# A nanobody against creatinine amidohydrolase

This site on creatinine amidohydrolase poses a mixed chemical problem. A helix exposes tryptophan and leucine beside loops bearing prolines, histidines and acidic residues, so a binder must cover nonpolar surface while accommodating the polar groups around it.

Target sequence: MIEQIDPAAAWQFMLEHPEHVLIDVRDPIEFTMIGHPPGAHNVPLKFAPGWLVNPDFLEGVRQIVPDLATPVLLLCRSGQRSQEAAEQLSAAGYSKLYNIREGFEGPLDDSRHRSSRGGWRYRGLPWEQS

Starting nanobody: QVQLAESGGGLVQAGGSLRLSCAASGRILENGAMGWFRQAPGKERDFVAGITIRGGYTYYADSVKGRFTITRDNYKNTLYLQMDSLKPEDTAVYYCKGAAYDSSLRRRVPVWGQGTLVTVSS

Co-folded model of the target and the binder:
């Protein structure tokens, strides 16, 4: 089962459940240059610029999270790729999956800007970049 | 194997201060967190404060914001909770929580201390 969780609730959950793993499924450039939550592991689902599927996604997650019962939180730009990633992990037997709604940057507004209506960064949660 | 040991609990007057310590023996997960929870008589165990191992980012329950401060000494592998402006509502058994890798189970597991009692008299 895949639970939907808002960014602030996810941050609280992570502090309450120190055994969790946070996986950011964005492209490495998004992770590095746009920023990411502290402690996140980057395991890309798709690679920019062509958004080609990462054939090693599941193996990448298994190396970080070999135990299928570990709570895994999933993050992407706005919540869609992370939902797709959660579905693949659920089919692979992971039992405690949390999709972070809004993602890191959040949805587009009417002017096609992000981080104006939602997202980890918009909600004022801790994050880092290079 | 990881063990957590709390200390510093006791009886204190309302408005007073107390500092709890939690010594960790063994290896706490680097990408994890540690935290304090409390359980008042007849109630569920509630989150009080947490801190990430990397970066030292903190989160506090609303009921303790501005009064409690969580810190961690990475060198001593010890978690602290400075509790100021204590109220009778803060009376509880305080528990330290972390996470570790259990090699025999091949999984990440939560680790709890045994608790330290804090009593705040009015």
């Amino acid at each position: 089962m895949i639970e939907q969780i808002d960014p602030a609730a996810a941050w609280q959950f992570m502090l309450e459940h120190p055994e969790h793993v946070l996986i950011d499924v964005r492209d490495p450039i998004e992770f590095t240059m746009i920023g990411h939550p502290p402690g996140a592991h980057n395991v890309p689902l798709k690679f920019a610029p062509g958004w080609l599927v990462n054939p090693d996604f599941l193996e990448g997650v298994r190396q970080i999270v070999p135990d299928l019962a570990t709570p895994v939180l999933l993050l992407c730009r706005s919540g869609q790729r992370s939902q797709e990633a959660a579905e693949q992990l659920s089919a692979a037997g992971y039992s405690k999956l949390y999709n972070i709604r809004e993602g890191f940057e959040g949805p587009l507004d009417d002017s096609r800007h992000r981080s104006s209506r939602g997202g980890w960064r918009y909600r004022g949660l801790p994050w880092e970049q290079s | 194997q990881v063990q957590l040991a709390e200390s510093g609990g006791g009886l204190v007057q309302a408005g007073g201060s107390l500092r709890l310590s939690c010594a960790a023996s063994g290896r706490i997960l680097e990408n994890g967190a540690m935290g304090w929870f409390r359980q008042a008589p007849g109630k569920e165990r509630d989150f009080v404060a947490g801190i990430t191992i990397r970066g030292g980012y903190t989160y506090y329950a609303d009921s303790v914001k501005g009064r409690f401060t969580i810190t961690r000494d990475n060198y001593k592998n010890t978690l602290y909770l400075q509790m100021d402006s204590l109220k009778p509502e803060d009376t509880a058994v305080y528990y330290c929580k972390g996470a570790a890798y259990d090699s025999s189970l091949r999984r990440r597991v939560p680790v709890w201390g045994q608790g330290t009692l804090v009593t705040v008299s009015s």

All structures and outcomes here are computed predictions, untested by experiment. Numbering is sequential along each chain and follows no antibody scheme. Swaps are always in the binder, and each variant is compared with the parent sequence, the best design so far.

1. E30R/A33F alters CDR1, where E30 has no stable contact and A33 grazes target M14, L15 and P18. The bottom line is poorer predicted binding. R30 stays free, while F33 packs against target W11, M14, L15, P18 and H20. Binder N31 loses its hydrogen bond to target H41, and binder R108 bonds there instead of to the target E19 backbone. The larger ring may gain packing at the expense of this polar arrangement.

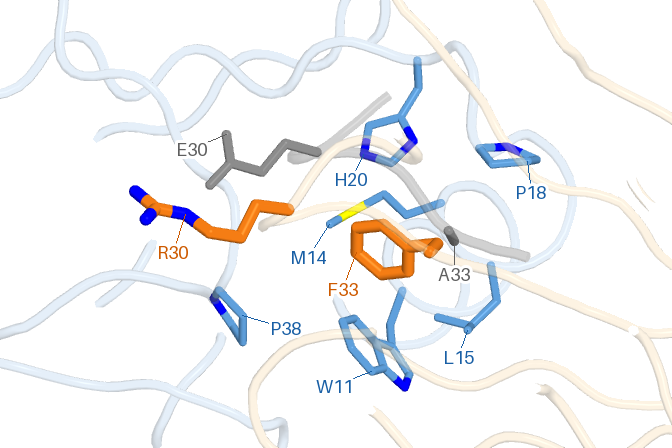
A33F and E30R near target W11, M14, L15 and P18, with old side chains gray, new ones orange and target residues blue. Each close-up shows one of several predicted models, with close polar atoms joined by dashes; the text goes by what most predictions agree on, which may be fewer bonds.

2. A99H/V109G/P110L alters CDR3, where A99 rests on target P18 and E19, V109 skims E19 and P110 lies against it. The variant is predicted to associate far less readily than the parent sequence. No reliable bound structure emerges. Histidine may crowd the target loop, while adding glycine and removing proline could loosen CDR3.

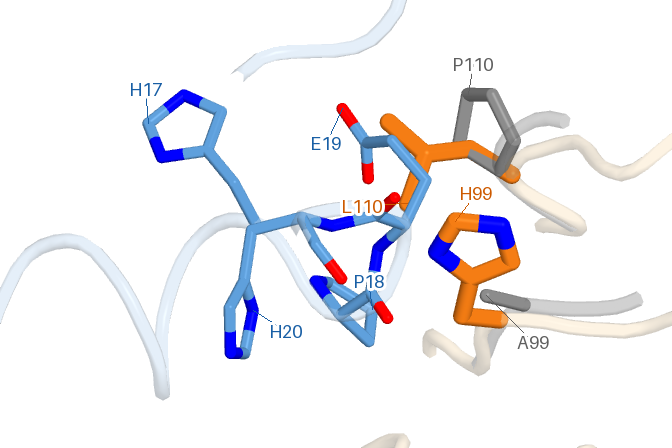
A99H and P110L, overlaid on the parent's pose, near target P18 and E19.

3. Y57F/T58S/R108G spans CDR2 and CDR3. Y57 covers target W11, P38 and P126, T58 brushes W11, and R108 meets target V21 and hydrogen-bonds to the E19 and H20 backbone. The swaps leave a weaker predicted binder. F57 keeps the ring contacts and S58 stays peripheral, but G108 only grazes target E19, making the lost arginine the likeliest cause.

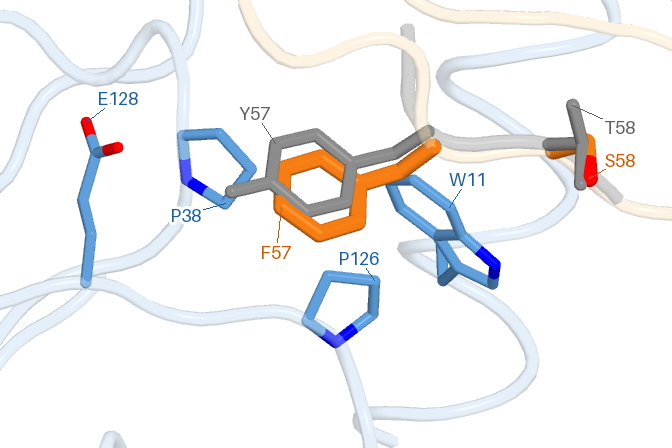
Y57F and T58S near target W11, P38, P126 and E128.

4. I53V/Y101F/V109L changes the margins: I53 in CDR2 and Y101 in CDR3 have no lasting contact, and V109 skims target E19. This binder is a stronger predicted hit than the parent sequence and replaces it. V53 and F101 remain off the target and L109 still only skims E19, so the contacts do not explain the gain.

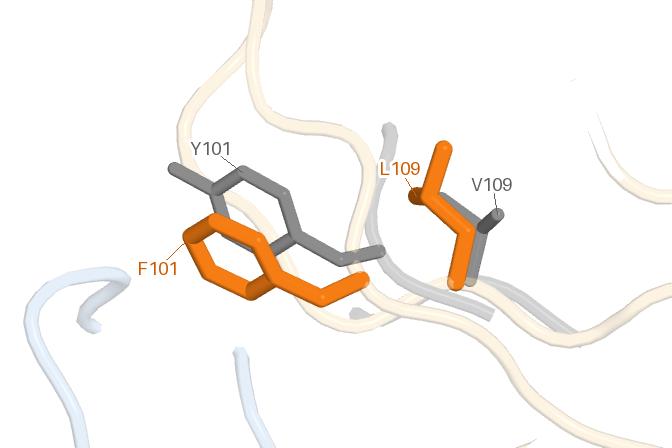
V109L and Y101F, with no target residue close enough to draw.

5. In L29F/Y59F/G98P, the original L29 (CDR1) and G98 (CDR3) lightly touch target P18, while Y59 (CDR2) lies on target W11, Q12 and L15 and hydrogen-bonds to Q12. The prediction classifies the set as strongly affinity-reducing. Its placement is uncertain. F59 lacks the hydrogen-bonding hydroxyl and proline restricts the backbone at 98, either of which could contribute.

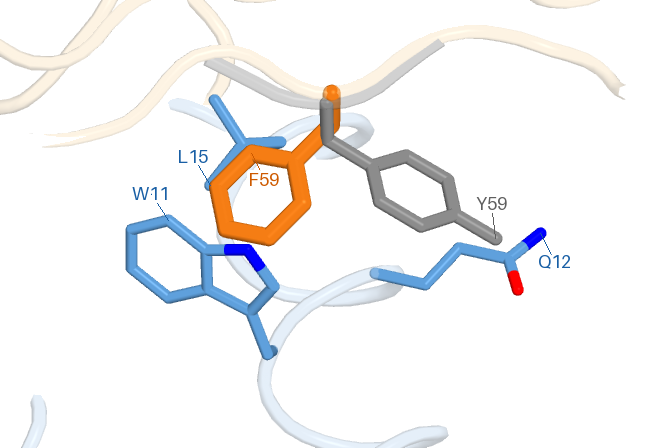
Y59F, overlaid on the parent's pose, near target W11, Q12 and L15.

6. A33V/Y59L/G98Y replaces A33, now seated on target L15 and P18, along with the helix-binding Y59 and G98 beside target P18. The bottom line is much poorer predicted binding. No dependable complex is modelled. Leucine cannot supply the side-chain bond to target Q12, and there may be no room for tyrosine at 98.

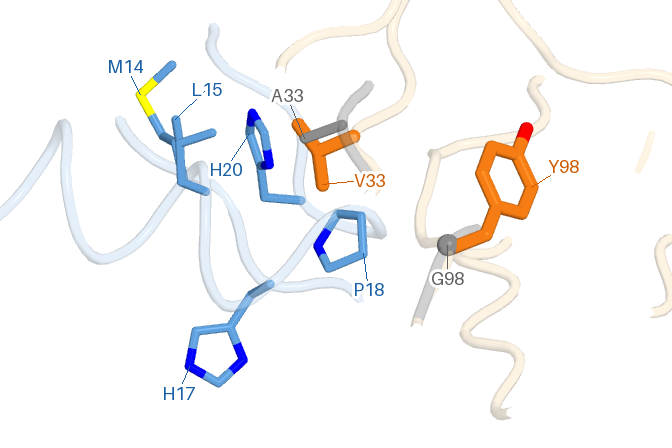
A33V and G98Y, overlaid on the parent's pose, near target M14, L15 and P18.

7. A33I/Y57L/L109H changes A33 on target L15 and P18, Y57 on target W11, P38 and P126, and L109 at the edge of target E19. It leaves a far weaker predicted binder. I33 shifts to target W11, M14 and L15, L57 keeps only P38, and H109 stays marginal. Binder T52 loses its packing on target W11 and L15, as does Y59 on target Q12. Extra bulk at 33 and the missing ring at 57 may together unseat CDR2.

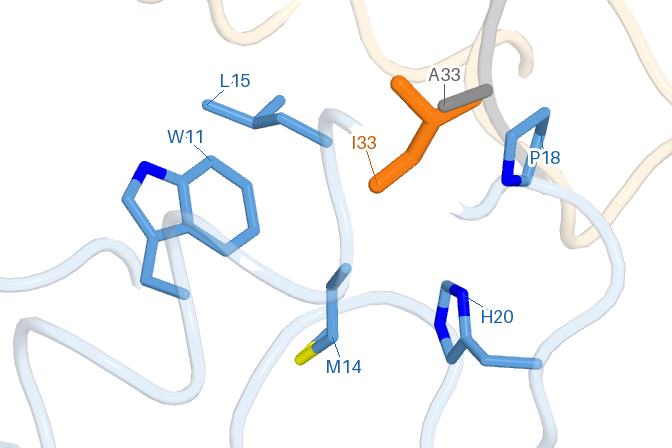
A33I near target W11, M14, L15, P18 and H20.

8. L29Y/Y57N/G98S replaces both residues grazing target P18, plus the ring over target W11, P38 and P126. The variant is expected to associate less readily than the parent sequence. Y29 gains a hydrogen bond to target H41 and S98 still grazes P18, but N57 loses target P38. The new bond may not repay the reduced coverage from a small amide.

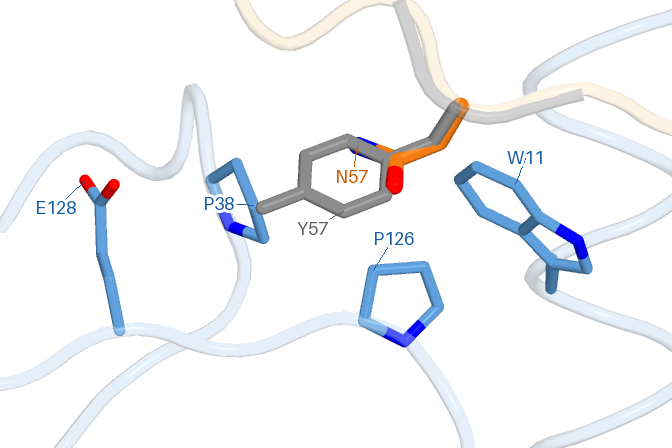
Y57N near target W11, P38, P126 and E128.

9. N31S/G50R/R106V touches every CDR. N31 contacts target G39 and hydrogen-bonds to H41, while G50 and R106 brush target L15 and P66, respectively. This is a much weaker predicted hit than the parent sequence. Its binding geometry is unresolved, though a long, charged arginine beside nonpolar target L15 is a plausible liability.

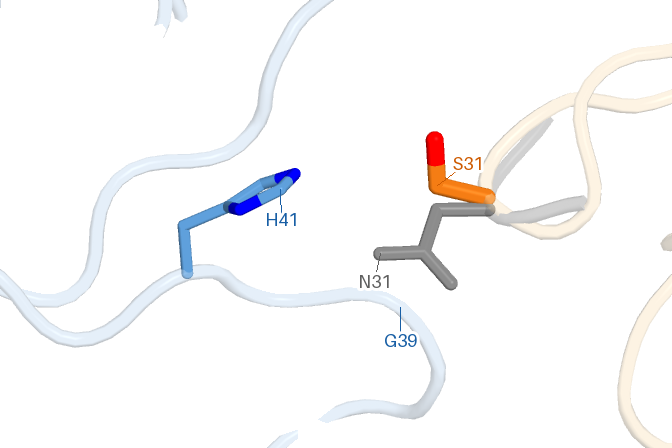
N31S, overlaid on the parent's pose, near target G39 and H41.

10. I51M/T58S/R108K makes conservative swaps where I51 skims target L15, T58 skims target W11 and R108 rests on target V21. The computed classification is strongly affinity-reducing. M51 and S58 remain peripheral, and K108 contacts target E19 and V21 and bonds to the H20 backbone. Binder T52 loses target L15, which suggests a CDR2 shift but hardly explains so large a loss.

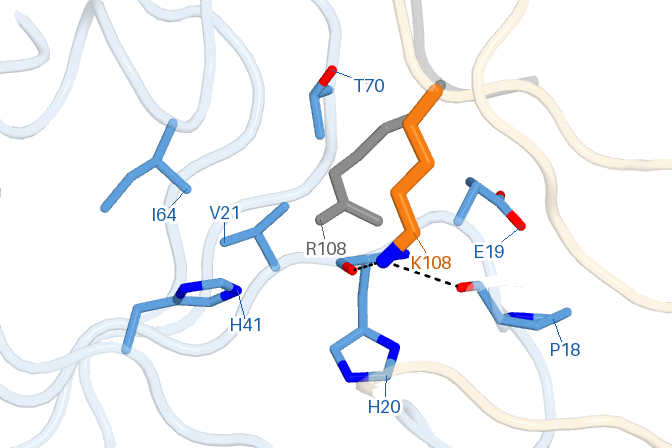
R108K near target E19, H20, V21 and I64.

11. L105G/R107K alters CDR3, where L105 has no stable contact and R107 packs against target D67 and forms a salt bridge with it. The bottom line is improved predicted binding, and this becomes the parent sequence. G105 stays free, and K107 touches target D67 without the bridge. New hydrogen bonds join binder Y57 to target E128 and binder R108 to the target I64 backbone. The loop may settle more favorably, though neither swap can be credited alone.

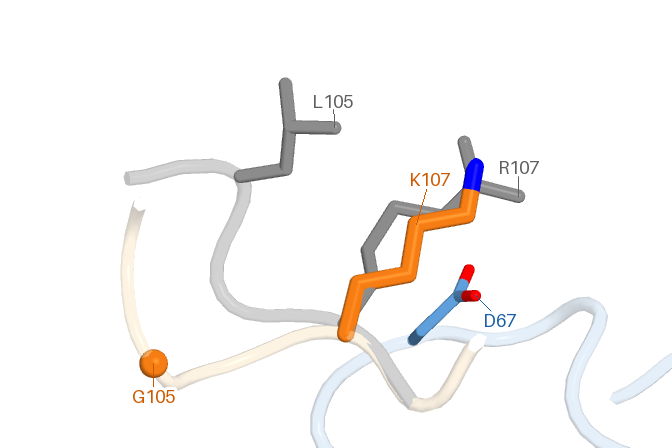
R107K and L105G, with target D67.

12. Y59P/G98S replaces Y59, which covers target W11, Q12 and L15 and bonds to Q12, and G98 beside target P18. The variant is predicted to associate far less readily than the parent sequence. P59 retains only target L15, S98 adds no contact, and binder Y57 loses its bond to target E128. Proline probably both uncovers the helix and distorts the binder's strand.

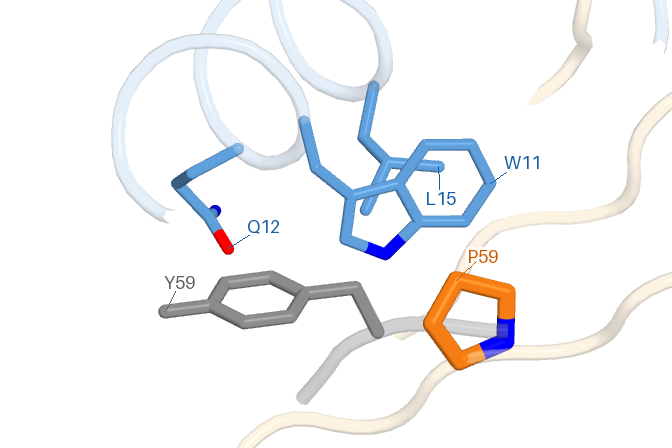
Y59P near target W11, Q12 and L15.

13. N31S/Y57K/R106S changes N31, bonded to target H41, Y57, lying over target W11, P38 and P126 and bonded to E128, and R106, now against target P66. It leaves a much weaker predicted binder. S31 and S106 make only glancing contact, K57 loses target P38 and E128, and binder R108 loses its bond to target I64. The cost probably accumulates across all three loops.

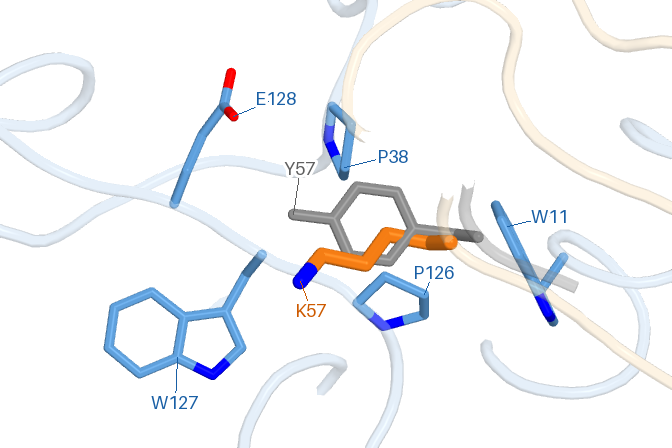
Y57K near target W11, P38, P126 and E128.

14. N31D/G98I/P110N alters N31 at target H41, G98 near target P18 and P110 against target E19. This binder is a far weaker predicted hit than the parent sequence. It cannot be placed reliably on the target. Branched isoleucine and the loss of proline may reshape CDR3.

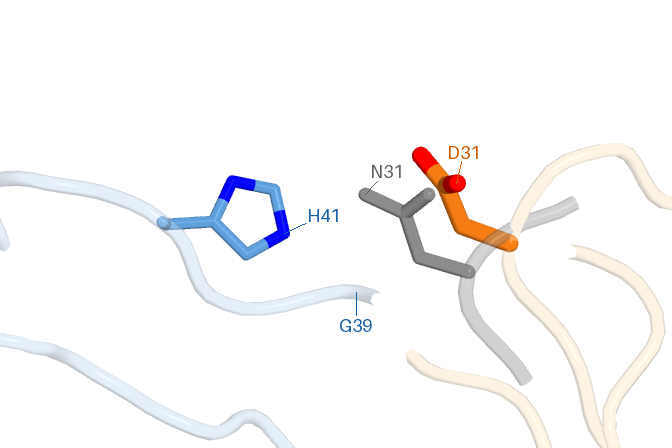
N31D, overlaid on the parent's pose, near target G39 and H41.

15. I51L/T58V/R108Q revisits I51 and T58, which brush target L15 and W11, and R108, now on target E19 and V21 and bonded to the I64 backbone. The prediction classifies it as strongly affinity-reducing. L51 and V58 stay marginal, and binder K107 gains a salt bridge to target D67. Q108 bonds to the target E19 backbone but loses arginine's packing and I64 bond, suggesting that reach and charge matter here.

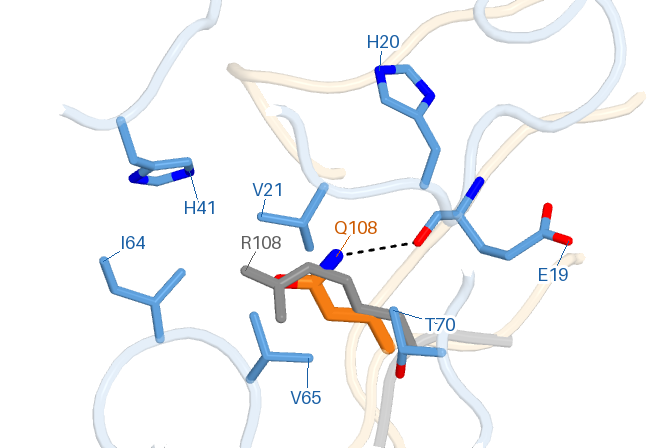
R108Q near target E19, H20, V21 and I64.

16. N31D/Y59R/R108K swaps three hydrogen-bonding residues, whose respective partners are target H41, Q12 and the I64 backbone. The bottom line is poorer predicted binding. D31 and R59 preserve their predecessors' contacts, and binder F47 gains target Q12. K108 keeps target E19 and V21 but loses the I64 bond, perhaps because an amine cannot match arginine's broad guanidinium. The new charges at 31 and 59 could also cost something.

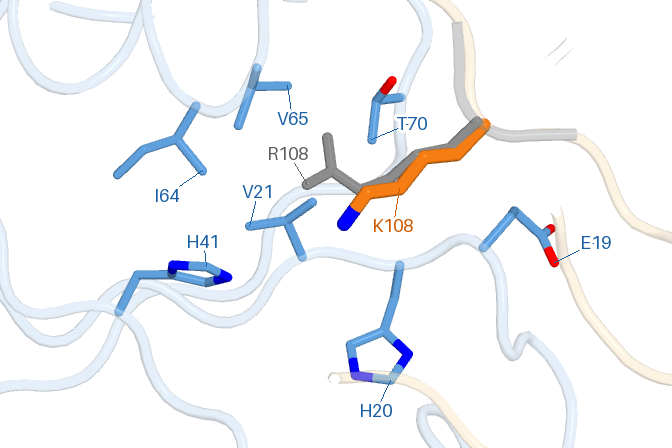
R108K near target E19, V21, H41 and I64.

17. Y57N/K97Y replaces Y57, at target W11, P38, P126 and E128, and K97, which starts CDR3, rests on target P18 and bonds to the E16 backbone. The variant is expected to associate far less readily than the parent sequence. No trustworthy arrangement emerges. Y57N also appears in variant 8, which keeps a defined pose, so K97Y is suspect, although the backgrounds differ.

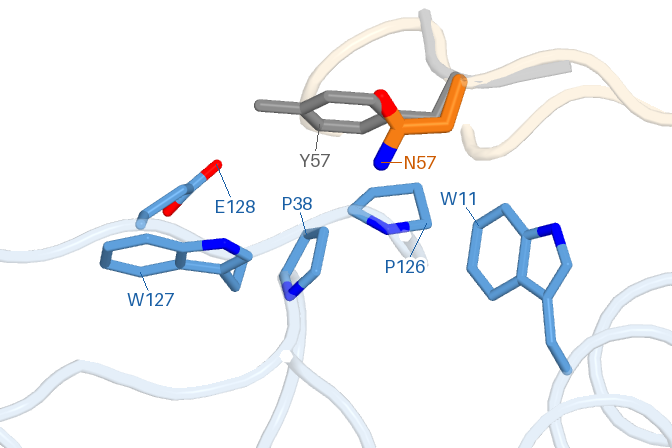
Y57N, overlaid on the parent's pose, near target W11, P38, P126 and E128.

The best design is variant 11, carrying I53V/Y101F/L105G/R107K/V109L relative to the start. It is predicted to bind far better than the starting nanobody, with a confidently modelled interface.

Final sequence: QVQLAESGGGLVQAGGSLRLSCAASGRILENGAMGWFRQAPGKERDFVAGITVRGGYTYYADSVKGRFTITRDNYKNTLYLQMDSLKPEDTAVYYCKGAAFDSSGRKRLPVWGQGTLVTVSS

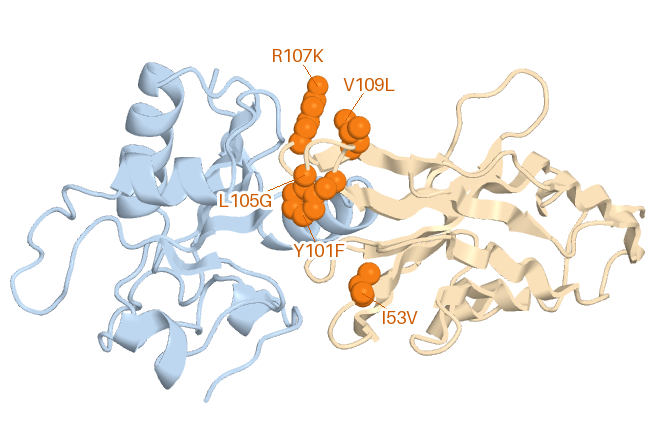
The final complex, with the target pale blue, the binder pale orange and side chains that differ from the start as orange spheres.

The predictions favor aromatic coverage of the target helix, with hydrogen bonds at its edges. Binder Y57 covers target W11, P38 and P126 while bonding to E128, and binder Y59 covers target W11 and L15 while bonding to Q12. Tyrosine suits both jobs, and every variant replacing either fares worse, though always alongside other swaps. Binder T52 and framework F37 and F47, never varied, complete the packing over target W11, L15 and E16.

Along the target's loops, the favored binder has arginine at 108 to reach backbone atoms, lysine at 97 at the helix end, and asparagine at 31 for target H41. Compact A99 and P110 sit against target E19, while the long, basic R106 and K107 meet target P66 and D67, where a salt bridge appears dispensable.

The predictions argue for keeping binder positions 33, 50 and 98 small, avoiding proline at 59, and treating even conservative swaps at 51 and 58 cautiously. The predicted gains come from grouped changes at the periphery, at 53, 101, 105, 107 and 109, that leave the central side chains in place.